Side-chain swaps in a minibinder against a Fis family regulator

Target, a Fis family transcriptional regulator from Burkholderiaceae (possibly one domain of it): MGRNATRRAARAGLTKEMLLPLSSGKVRALSLENHLAFATVCAGQANVGQIVNLLRVIYLAFYLRTETTSGATLRIYQQAEAALDACIGRAESGERWMLLDDERAAVERVLAIHDEQLVAVPKHRYLAAWDRLQRFITSTSGSPVPAAQAE

Starting minibinder, 89 residues: MDEEQVKQARKVLKAIINDEKLDDDERRKIAKFLLKLLEGGDAKEFFELLREVVKESNGDGDEEAFTALRRKIFKQLLKGEYTEIIKKQ

In silico complex, binder last:
């Protein structure tokens, strides 16, 4: 946490706790939940709950993309979202909730980035990402991730 | 899905397609209901119901309208308990 962030926090009324990262126990719990969902999908044992969990992680990681250099590239989130969309599309036809090899790589890449974000991010920024997600849920937009440009 | 589940699901899906205003508790209840329904049943059956609702709402049930409603469904499913867990920390 930088000196400017501390001054903005003081004007906003943020507590000292909110300026610190999430506890290591909380980071481990969140990471485990995310990776367990991913492993369940890869094992062919998923239901929609794991897909929703992964989609939520993609969007949270997108909102936190400036917190790490590894997360800066927009395409990473576009590819992971497309992977989950394709998975959902196949499930609509009665197929299992599964990811193909390139889709697994795309989603796993975001999970790794999000693990870095969870370690690095101050609590108030993590909560802000959740607030953005909740605002997205009540909006008319279909996705928070900008669409890829046609080439 | 039994008849009562189908009736409730249709009600929820119509509320979503019509962009009815929902408070936080209603969104949470809808998310839990839809998640439980999709977890406990054949996803194909649910999506067939979704297509029926789209057709009733716009008269022809095209793929664009179906995709839009699917997106709205998954937006509602994103309502989760993670924020409450973080707040209790």
């Amino acid at each position: 946490m930088g000196r400017n962030a501390t001054r903005r926090a003081a004007r906003a009324g943020l507590t000292k706790e909110m300026l610190l990262p999430l506890s290591s126990g909380k980071v481990r719990a969140l990471s485990l939940e995310n990776h367990l969902a991913f492993a369940t999908v890869c094992a062919g044992q998923a239901n929609v709950g794991q897909i929703v969990n992964l989609l939520r992680v993609i969007y949270l990681a997108f909102y936190l993309r400036t917190e790490t250099t590894s997360g800066a590239t927009l395409r990473i989130y576009q590819q992971a979202e497309a992977a989950l969309d394709a998975c959902i599309g196949r499930a609509e036809s009665g197929e299992r909730w599964m990811l193909l090899d390139d889709e697994r790589a795309a989603v796993e890449r975001v999970l790794a980035i999000h693990d870095e974000q969870l370690v690095a991010v101050p609590k108030h920024r993590y909560l802000a990402a959740w607030d953005r997600l909740q605002r997205f849920i009540t909006s008319t937009s279909g996705s928070p991730v900008p669409a890829a440009q046609a080439e | 899905m039994d008849e009562e589940q189908v009736k409730q699901a249709r009600k929820v899906l119509k509320a979503i397609i019509n962009d009815e205003k929902l408070d936080d508790d209603e969104r949470r209840k809808i998310a839990k209901f839809l998640l439980k329904l999709l977890e406990g049943g054949d996803a194909k059956e649910f999506f067939e119901l979704l297509r029926e609702v789209v057709k009733e709402s716009n008269g022809d049930g095209d793929e664009e309208a179906f995709t839009a409603l699917r997106r709205k469904i998954f937006k509602q499913l994103l309502k989760g308990e993670y924020t409450e867990i973080i707040k209790k920390q």

The site was mostly helical. Binder helix 4 set F74, L77 and L78 against a largely nonpolar target surface that included V48, V52, L55, Y59 and I88, with R70 and R71 facing the target's acidic E81, D85 and E92. Binder helices 2 and 3 reached target N47 and W97, among others, while helix 5 lay along target K26 and W130.

All structures and effects on binding here were computed, not measured, with each verdict drawn from a model's assessment of the predicted interface. Each mutant was built on and compared with the baseline, the best design up to that point.

Mutant 1. F47Y with T83Y sharply reduced predicted binding. Y47 still rested on target E92, as the phenylalanine had. Y83 reached target W130 and hydrogen bonded to D131, where the threonine had no lasting partner. Binder Y82 picked up target L30, and binder K44 left target G94. The added contacts did not explain the drop, though the new hydroxyl at 47 may have been poorly accommodated.

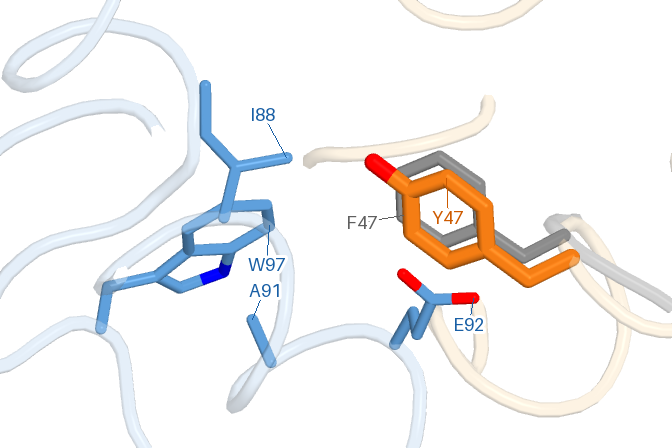
F47Y near target I88, A91, E92 and W97, with the old side chain gray, the new one orange and target residues blue. The close-ups each come from a single predicted structure, whose polar contacts are dashed; the discussion ignores those that don't recur across predictions.

Mutant 2. E39A and F47V together scored far below the baseline. E39 had lain against target N47 and F47 against target E92, but the mutant could not be placed reliably. Both swaps shortened a contacting side chain, so lost packing was a plausible cause.

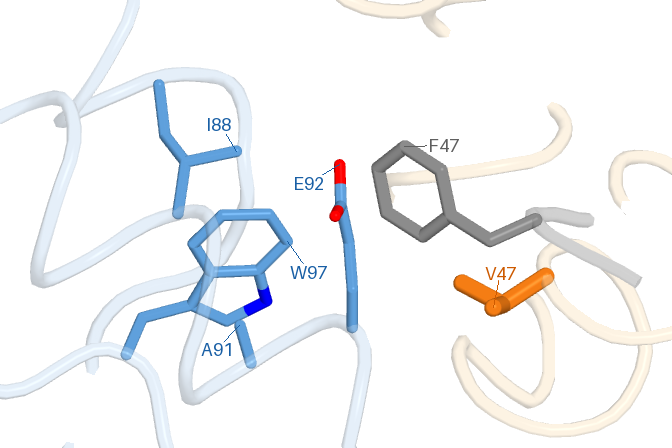
F47V beside target I88, A91, E92 and W97.

Mutant 3. R71K with L78V improved predicted binding, and both swaps entered the baseline. R71 had formed salt bridges with target E81 and D85 and a hydrogen bond to the G142 backbone, whereas K71 only grazed D85. V78 kept target L55, R56 and Y59 but gave up F136 and I137, and binder K79 now met I137. Contacts were mostly lost, so they offered no simple explanation. The compact valine may have seated helix 4 better, but neither swap was tested alone.

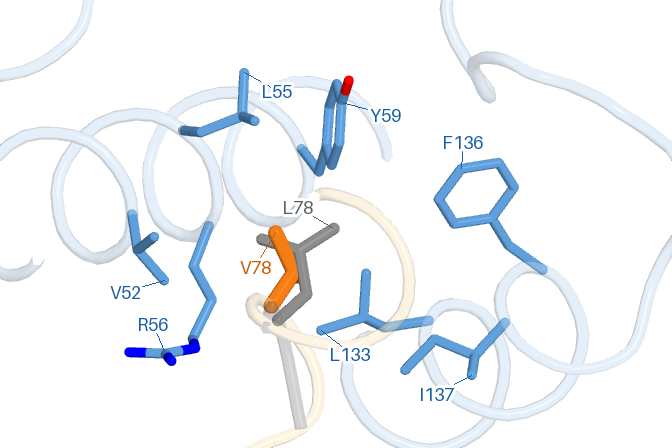
L78V among target L55, R56, Y59, F136 and I137.

Mutant 4. With F47I and F74D, computed binding fell steeply. No dependable binding mode emerged. F47 had touched target E92 and W97, and F74 had sat among target V48, V52, I88 and W97. Burying a carboxylate in that nonpolar pocket was probably costly, and losing the ring at 47 may have added to it.

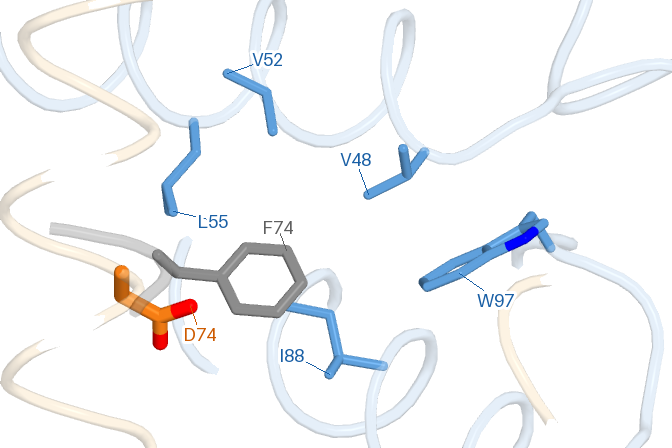
F74D, overlaid on the earlier design's pose, with target V48, V52, I88 and W97.

Mutant 5. The V78L, I86K mutant was predicted to bind more weakly. The restored leucine reached target I137 but lost L55 and the backbone hydrogen bond to R56. I86 had leaned on target L127, while K86 found no stable partner, perhaps because a charged side chain was a poor match for that leucine.

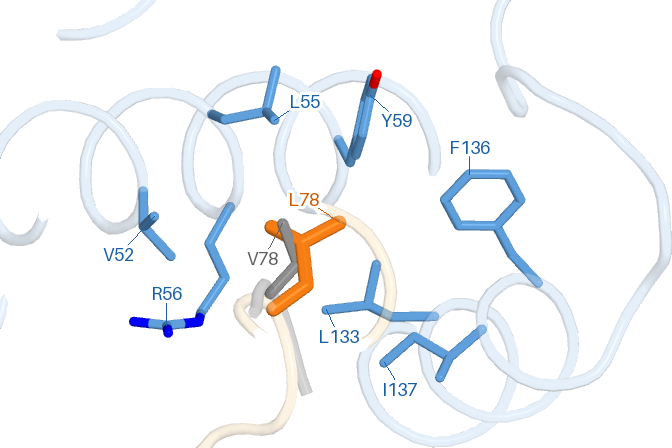
V78L with target L55, R56, Y59 and I137.

Mutant 6. F66M plus L77F was expected to hurt binding badly. M66 only brushed target E92, which the ring had covered, and F77 stayed on target V52. Elsewhere, binder R27, F47 and K79 lost interactions with target T138, W97 and Q134, respectively. Such scattered losses suggested that reshaping helix 4 had disturbed the wider fit.

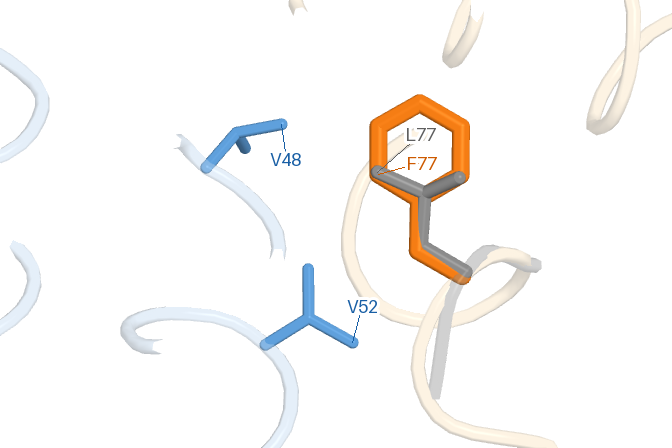
L77F next to target V48 and V52.

Mutant 7. R27M and E39H lowered predicted binding by a wide margin. H39 added a hydrogen bond to target N47, but M27 did not hold the arginine's contact with target T138. Binder V78 also left target Y59, and binder K79 lost its hydrogen bond to target Q134. The new bond apparently could not offset these losses.

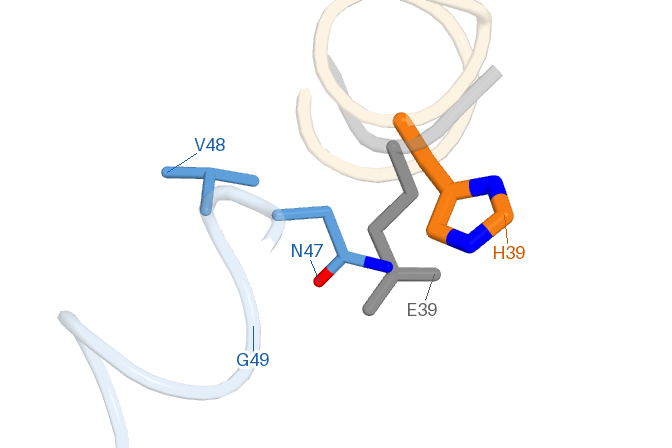
E39H beside target N47, V48 and G49.

Mutant 8. E39W with F74W scored far below the baseline. E39 had touched target N47 and F74 had filled the pocket at target V48, V52, I88 and W97, but the mutant's placement was too uncertain to read contacts. Tryptophan may have been too large for that pocket, although the bulk added at 39 could also have been responsible.

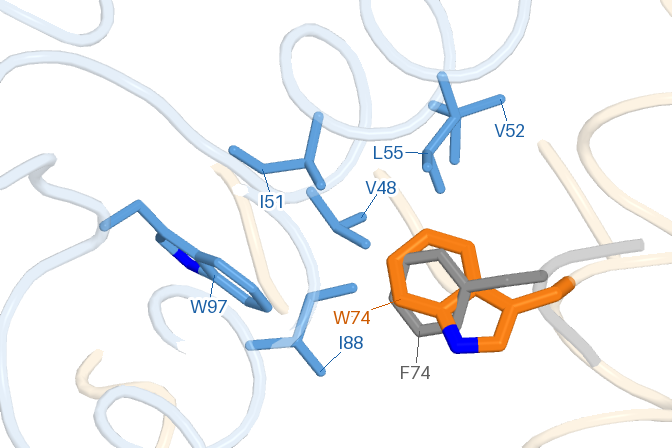
F74W among target V48, I51, V52, I88 and W97.

Mutant 9. With L38F and A43P, computed binding went up, and both were carried forward alongside R71K and L78V. F38 kept the leucine's contact with target V48 and extended to W97, on which P43 rested as the alanine had. Binder R70 gained a salt bridge to target D85, and binder Q76 a hydrogen bond to the backbone of target I137. The ring plausibly covered W97 better, and proline may have steadied the start of helix 3, but their contributions were not separated.

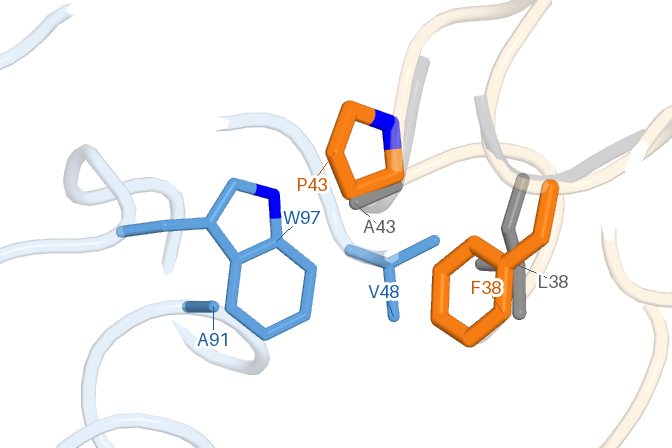
L38F and A43P with target V48, A91 and W97.

Mutant 10. K79L with E81Q reduced predicted binding. L79 stayed on target I137 but lost the hydrogen bonds to Q134. E81 had skimmed target W130, whereas Q81 touched V52 and bonded to G49, N53 and R56. Binder L77 and V78 both lost their backbone hydrogen bonds to target R56, so the glutamine may have competed with them for that arginine.

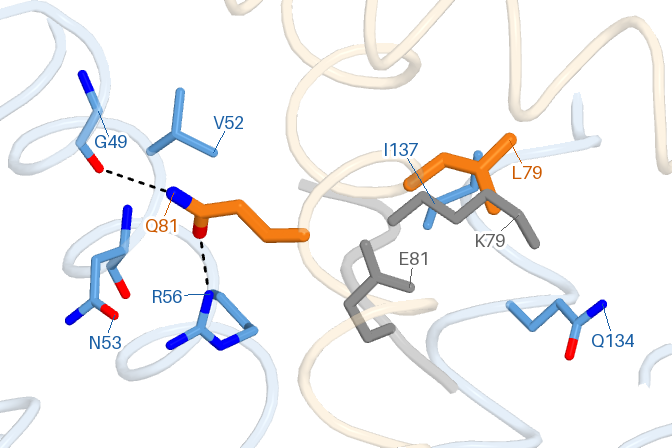
K79L and E81Q with target G49, N53, R56, Q134 and I137.

Mutant 11. F47L and I85M gave a design predicted to bind much more weakly. F47 had lain across target A91, E92 and W97, and I85 against target W130, but no trustworthy complex was obtained for the mutant. Leucine, though nonpolar, may have lacked the flat face that suited this patch.

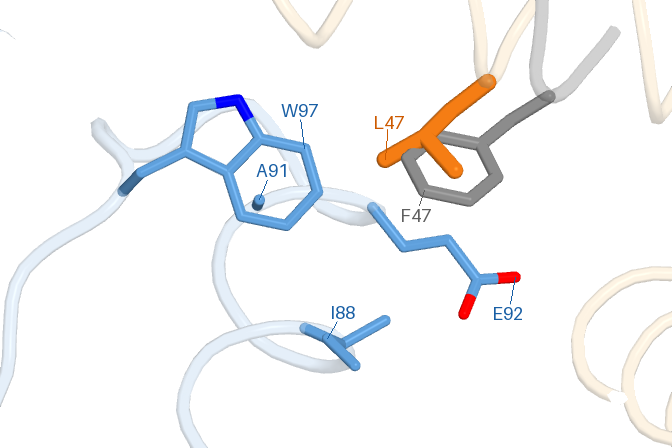
F47L near target I88, A91, E92 and W97.

Mutant 12. K79L with I85M left predicted binding essentially unchanged, and the baseline was kept. L79 traded hydrogen bonds to target Q134 for packing across W130, L133, Q134 and I137, while M85 came away from W130. Binder R27, R70 and Q76 lost their links to target T138, D85 and I137, respectively, so gains and losses may have cancelled. That I85M was tolerated here made F47L the likelier cause in mutant 11.

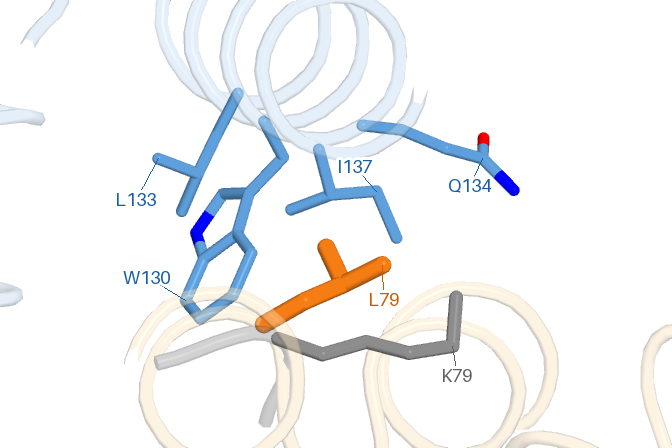
K79L against target W130, L133, Q134 and I137.

Mutant 13. V78L and K79L scored below the baseline. L78 kept the valine's contacts and added target F136 and I137, and L79 again spread over target W130, L133, Q134 and I137 at the cost of its hydrogen bonds. Binder R27 and Q76 lost their partners. Comparison with mutant 12 suggested that the longer side chain at 78 fitted less well despite touching more, although the two also differed at 85.

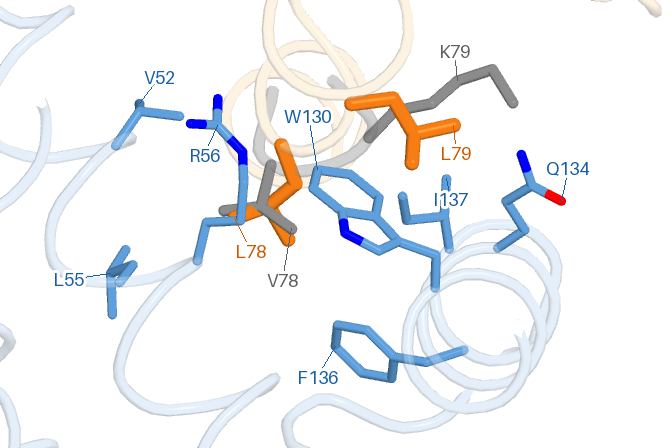
V78L and K79L with target L55, R56, W130, Q134, F136 and I137.

Mutant 14. After K36L and Q89N, predicted binding was greatly reduced. Neither residue at 36 engaged the target consistently. Q89 had rested on target K123, while N89 made a backbone hydrogen bond to it and touched target K26. Binder E39 lost target G49, and binder Q76 its bond to target I137. These modest changes did not account for so large a drop.

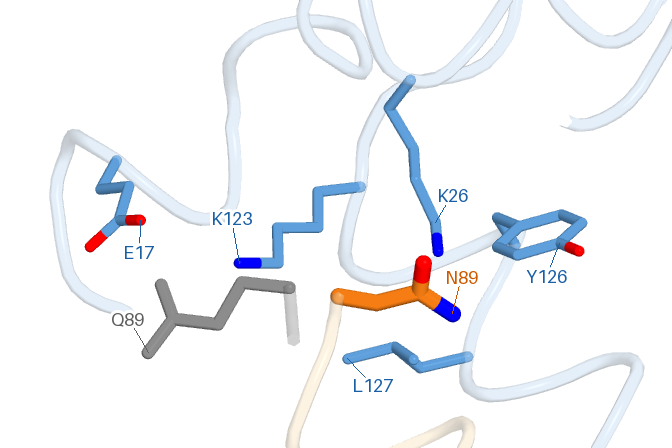
Q89N near target K26, K123, Y126 and L127.

Mutant 15. E81Q with I85M was expected to hurt considerably. Q81 again turned from target W130 to V52 and R56, and M85 moved from W130 to target L30 and E33. Binder L77 lost its backbone bond to target R56, and binder R27 and Q76 lost their contacts. As in mutant 10, the glutamine's new bond seemed to come at the expense of helix 4.

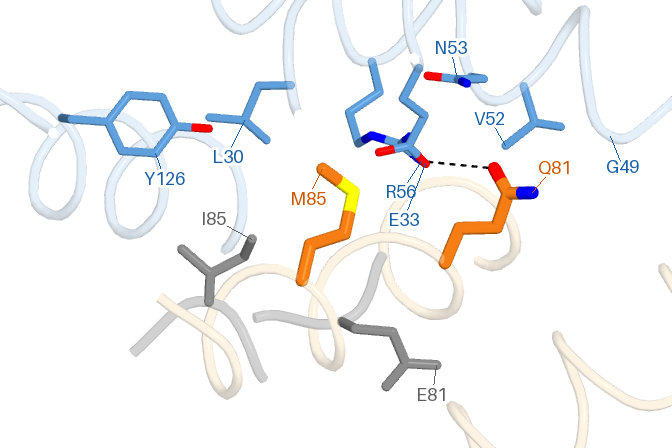
I85M and E81Q with target L30, E33, V52 and R56.

Mutant 16. Y82M and I85M drove computed binding far down. The binder shifted on the target. Y82 had covered target W130, D131 and Q134, but M82 sat among R56, Y59, L133 and I137, and M85 left W130 for R56. Binder R70 lost its salt bridge to target D85. The tyrosine ring may have been holding helix 5 in register.

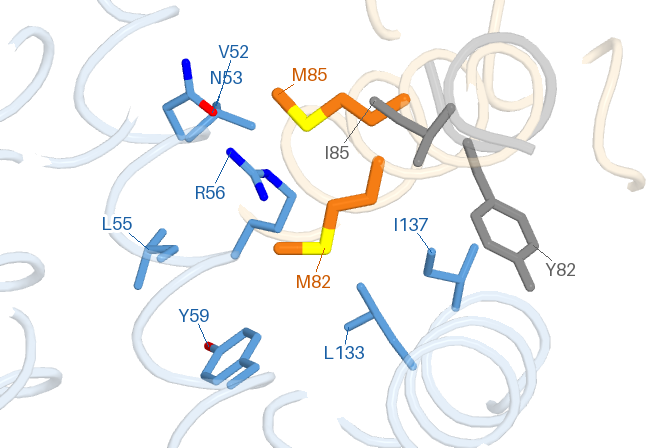
Y82M and I85M, with the old binder overlaid on the new pose, near target R56, Y59, L133 and I137.

Mutant 17. The R27A, F74I mutant was predicted to bind far more weakly. Its position on the target was unresolved. R27 had touched target T138, and F74 target V48, V52 and I88. With aspartate and tryptophan having fared similarly, the pocket appeared to prefer the size and shape of phenylalanine, though each test included a second swap.

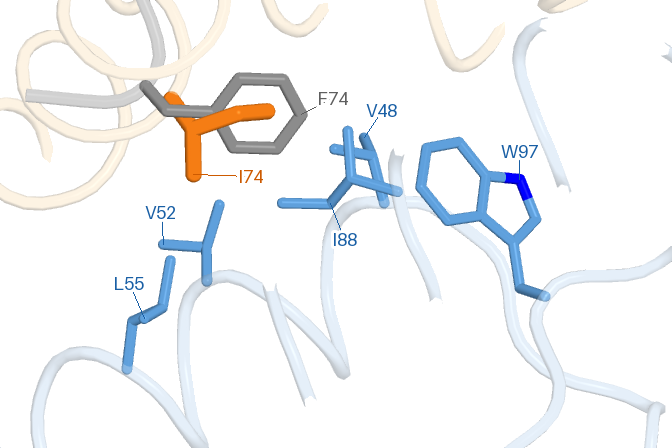
F74I among target V48, V52, L55, I88 and W97.

Mutant 18. L35I with V78I scored well below the baseline, a large loss. L35 had made glancing contact with target V48, G49 and V52, and I35 skimmed only V48. I78 added target L133 and I137 but lost the backbone hydrogen bond to R56, and binder R27, E39 and Q76 each lost a contact. Extra bulk at 78 may again have unsettled helix 4.

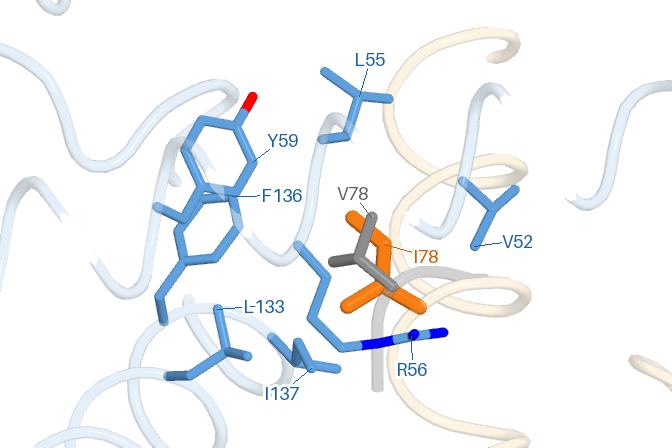
V78I with target L55, R56, Y59, L133 and I137.

Mutant 19. D24Q and F47K cut predicted binding severely. The mutant had no well-defined bound arrangement. D24 had only just reached target Q134, whereas F47 had covered target A91, E92 and W97, so losing the ring was the likelier cause. A positive charge near E92 was apparently no substitute.

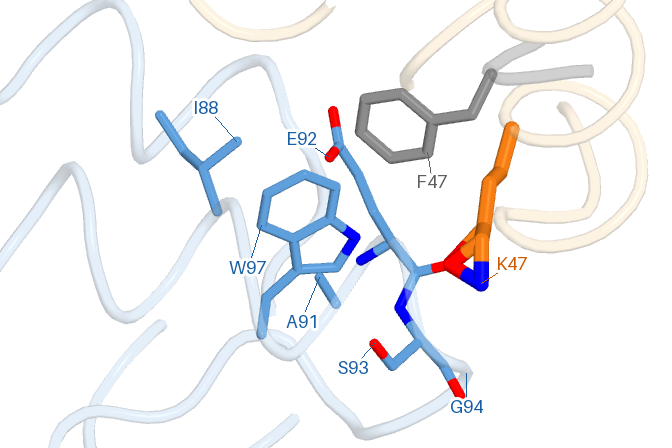
F47K beside target A91, E92, G94 and W97.

The best design overall was mutant 9, which carried L38F, A43P, R71K and L78V. Its interface was modelled with confidence, and it was predicted to bind more tightly than the start.

Final sequence: MDEEQVKQARKVLKAIINDEKLDDDERRKIAKFLLKLFEGGDPKEFFELLREVVKESNGDGDEEAFTALRKKIFKQLVKGEYTEIIKKQ

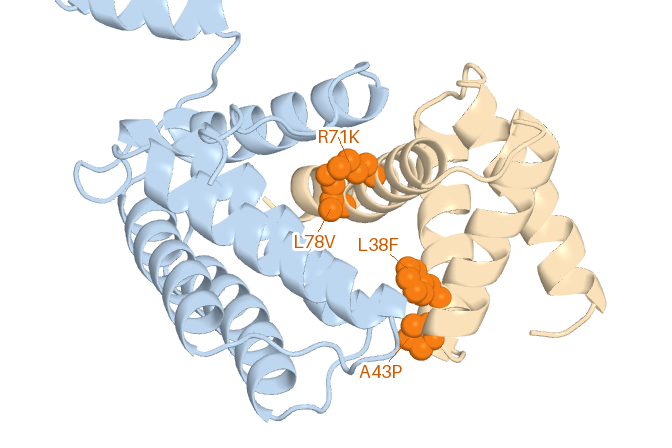
The final complex, with the target pale blue, the binder pale orange and the side chains changed by L38F, A43P, R71K and L78V as orange spheres.

The predictions favored a closely fitted nonpolar core on binder helix 4: phenylalanine at 74 against target V48, V52 and I88, leucine at 77 on V52, and a compact valine at 78 against L55, R56 and Y59. Around it they favored phenylalanines at binder 38 and 47 and proline at 43, all meeting target W97, and tyrosine at binder 82 over target W130. Polar contacts framed this core. Binder R70 paired with target D85 and E92, binder K75 and Q76 bonded to the target backbone between F136 and S141, and the backbone at binder 77 and 78 held target R56. Binder K79 bonded to target Q134, though leucine was tolerated there in one pairing, and the salt bridges from binder 71 were dispensable.

The predictions disfavored replacing binder F47, F74 or Y82, enlarging 77 or 78, putting a charge at 86, and placing a glutamine at 81 that could draw target R56 off the helix backbone. Because the swaps came in pairs, these preferences remained inferences, best supported at 47, 74 and 78, where several substitutions agreed. Extra contacts often came with weaker predicted binding, so side chains that preserved the existing fit were a better choice than those that merely touched more of the target.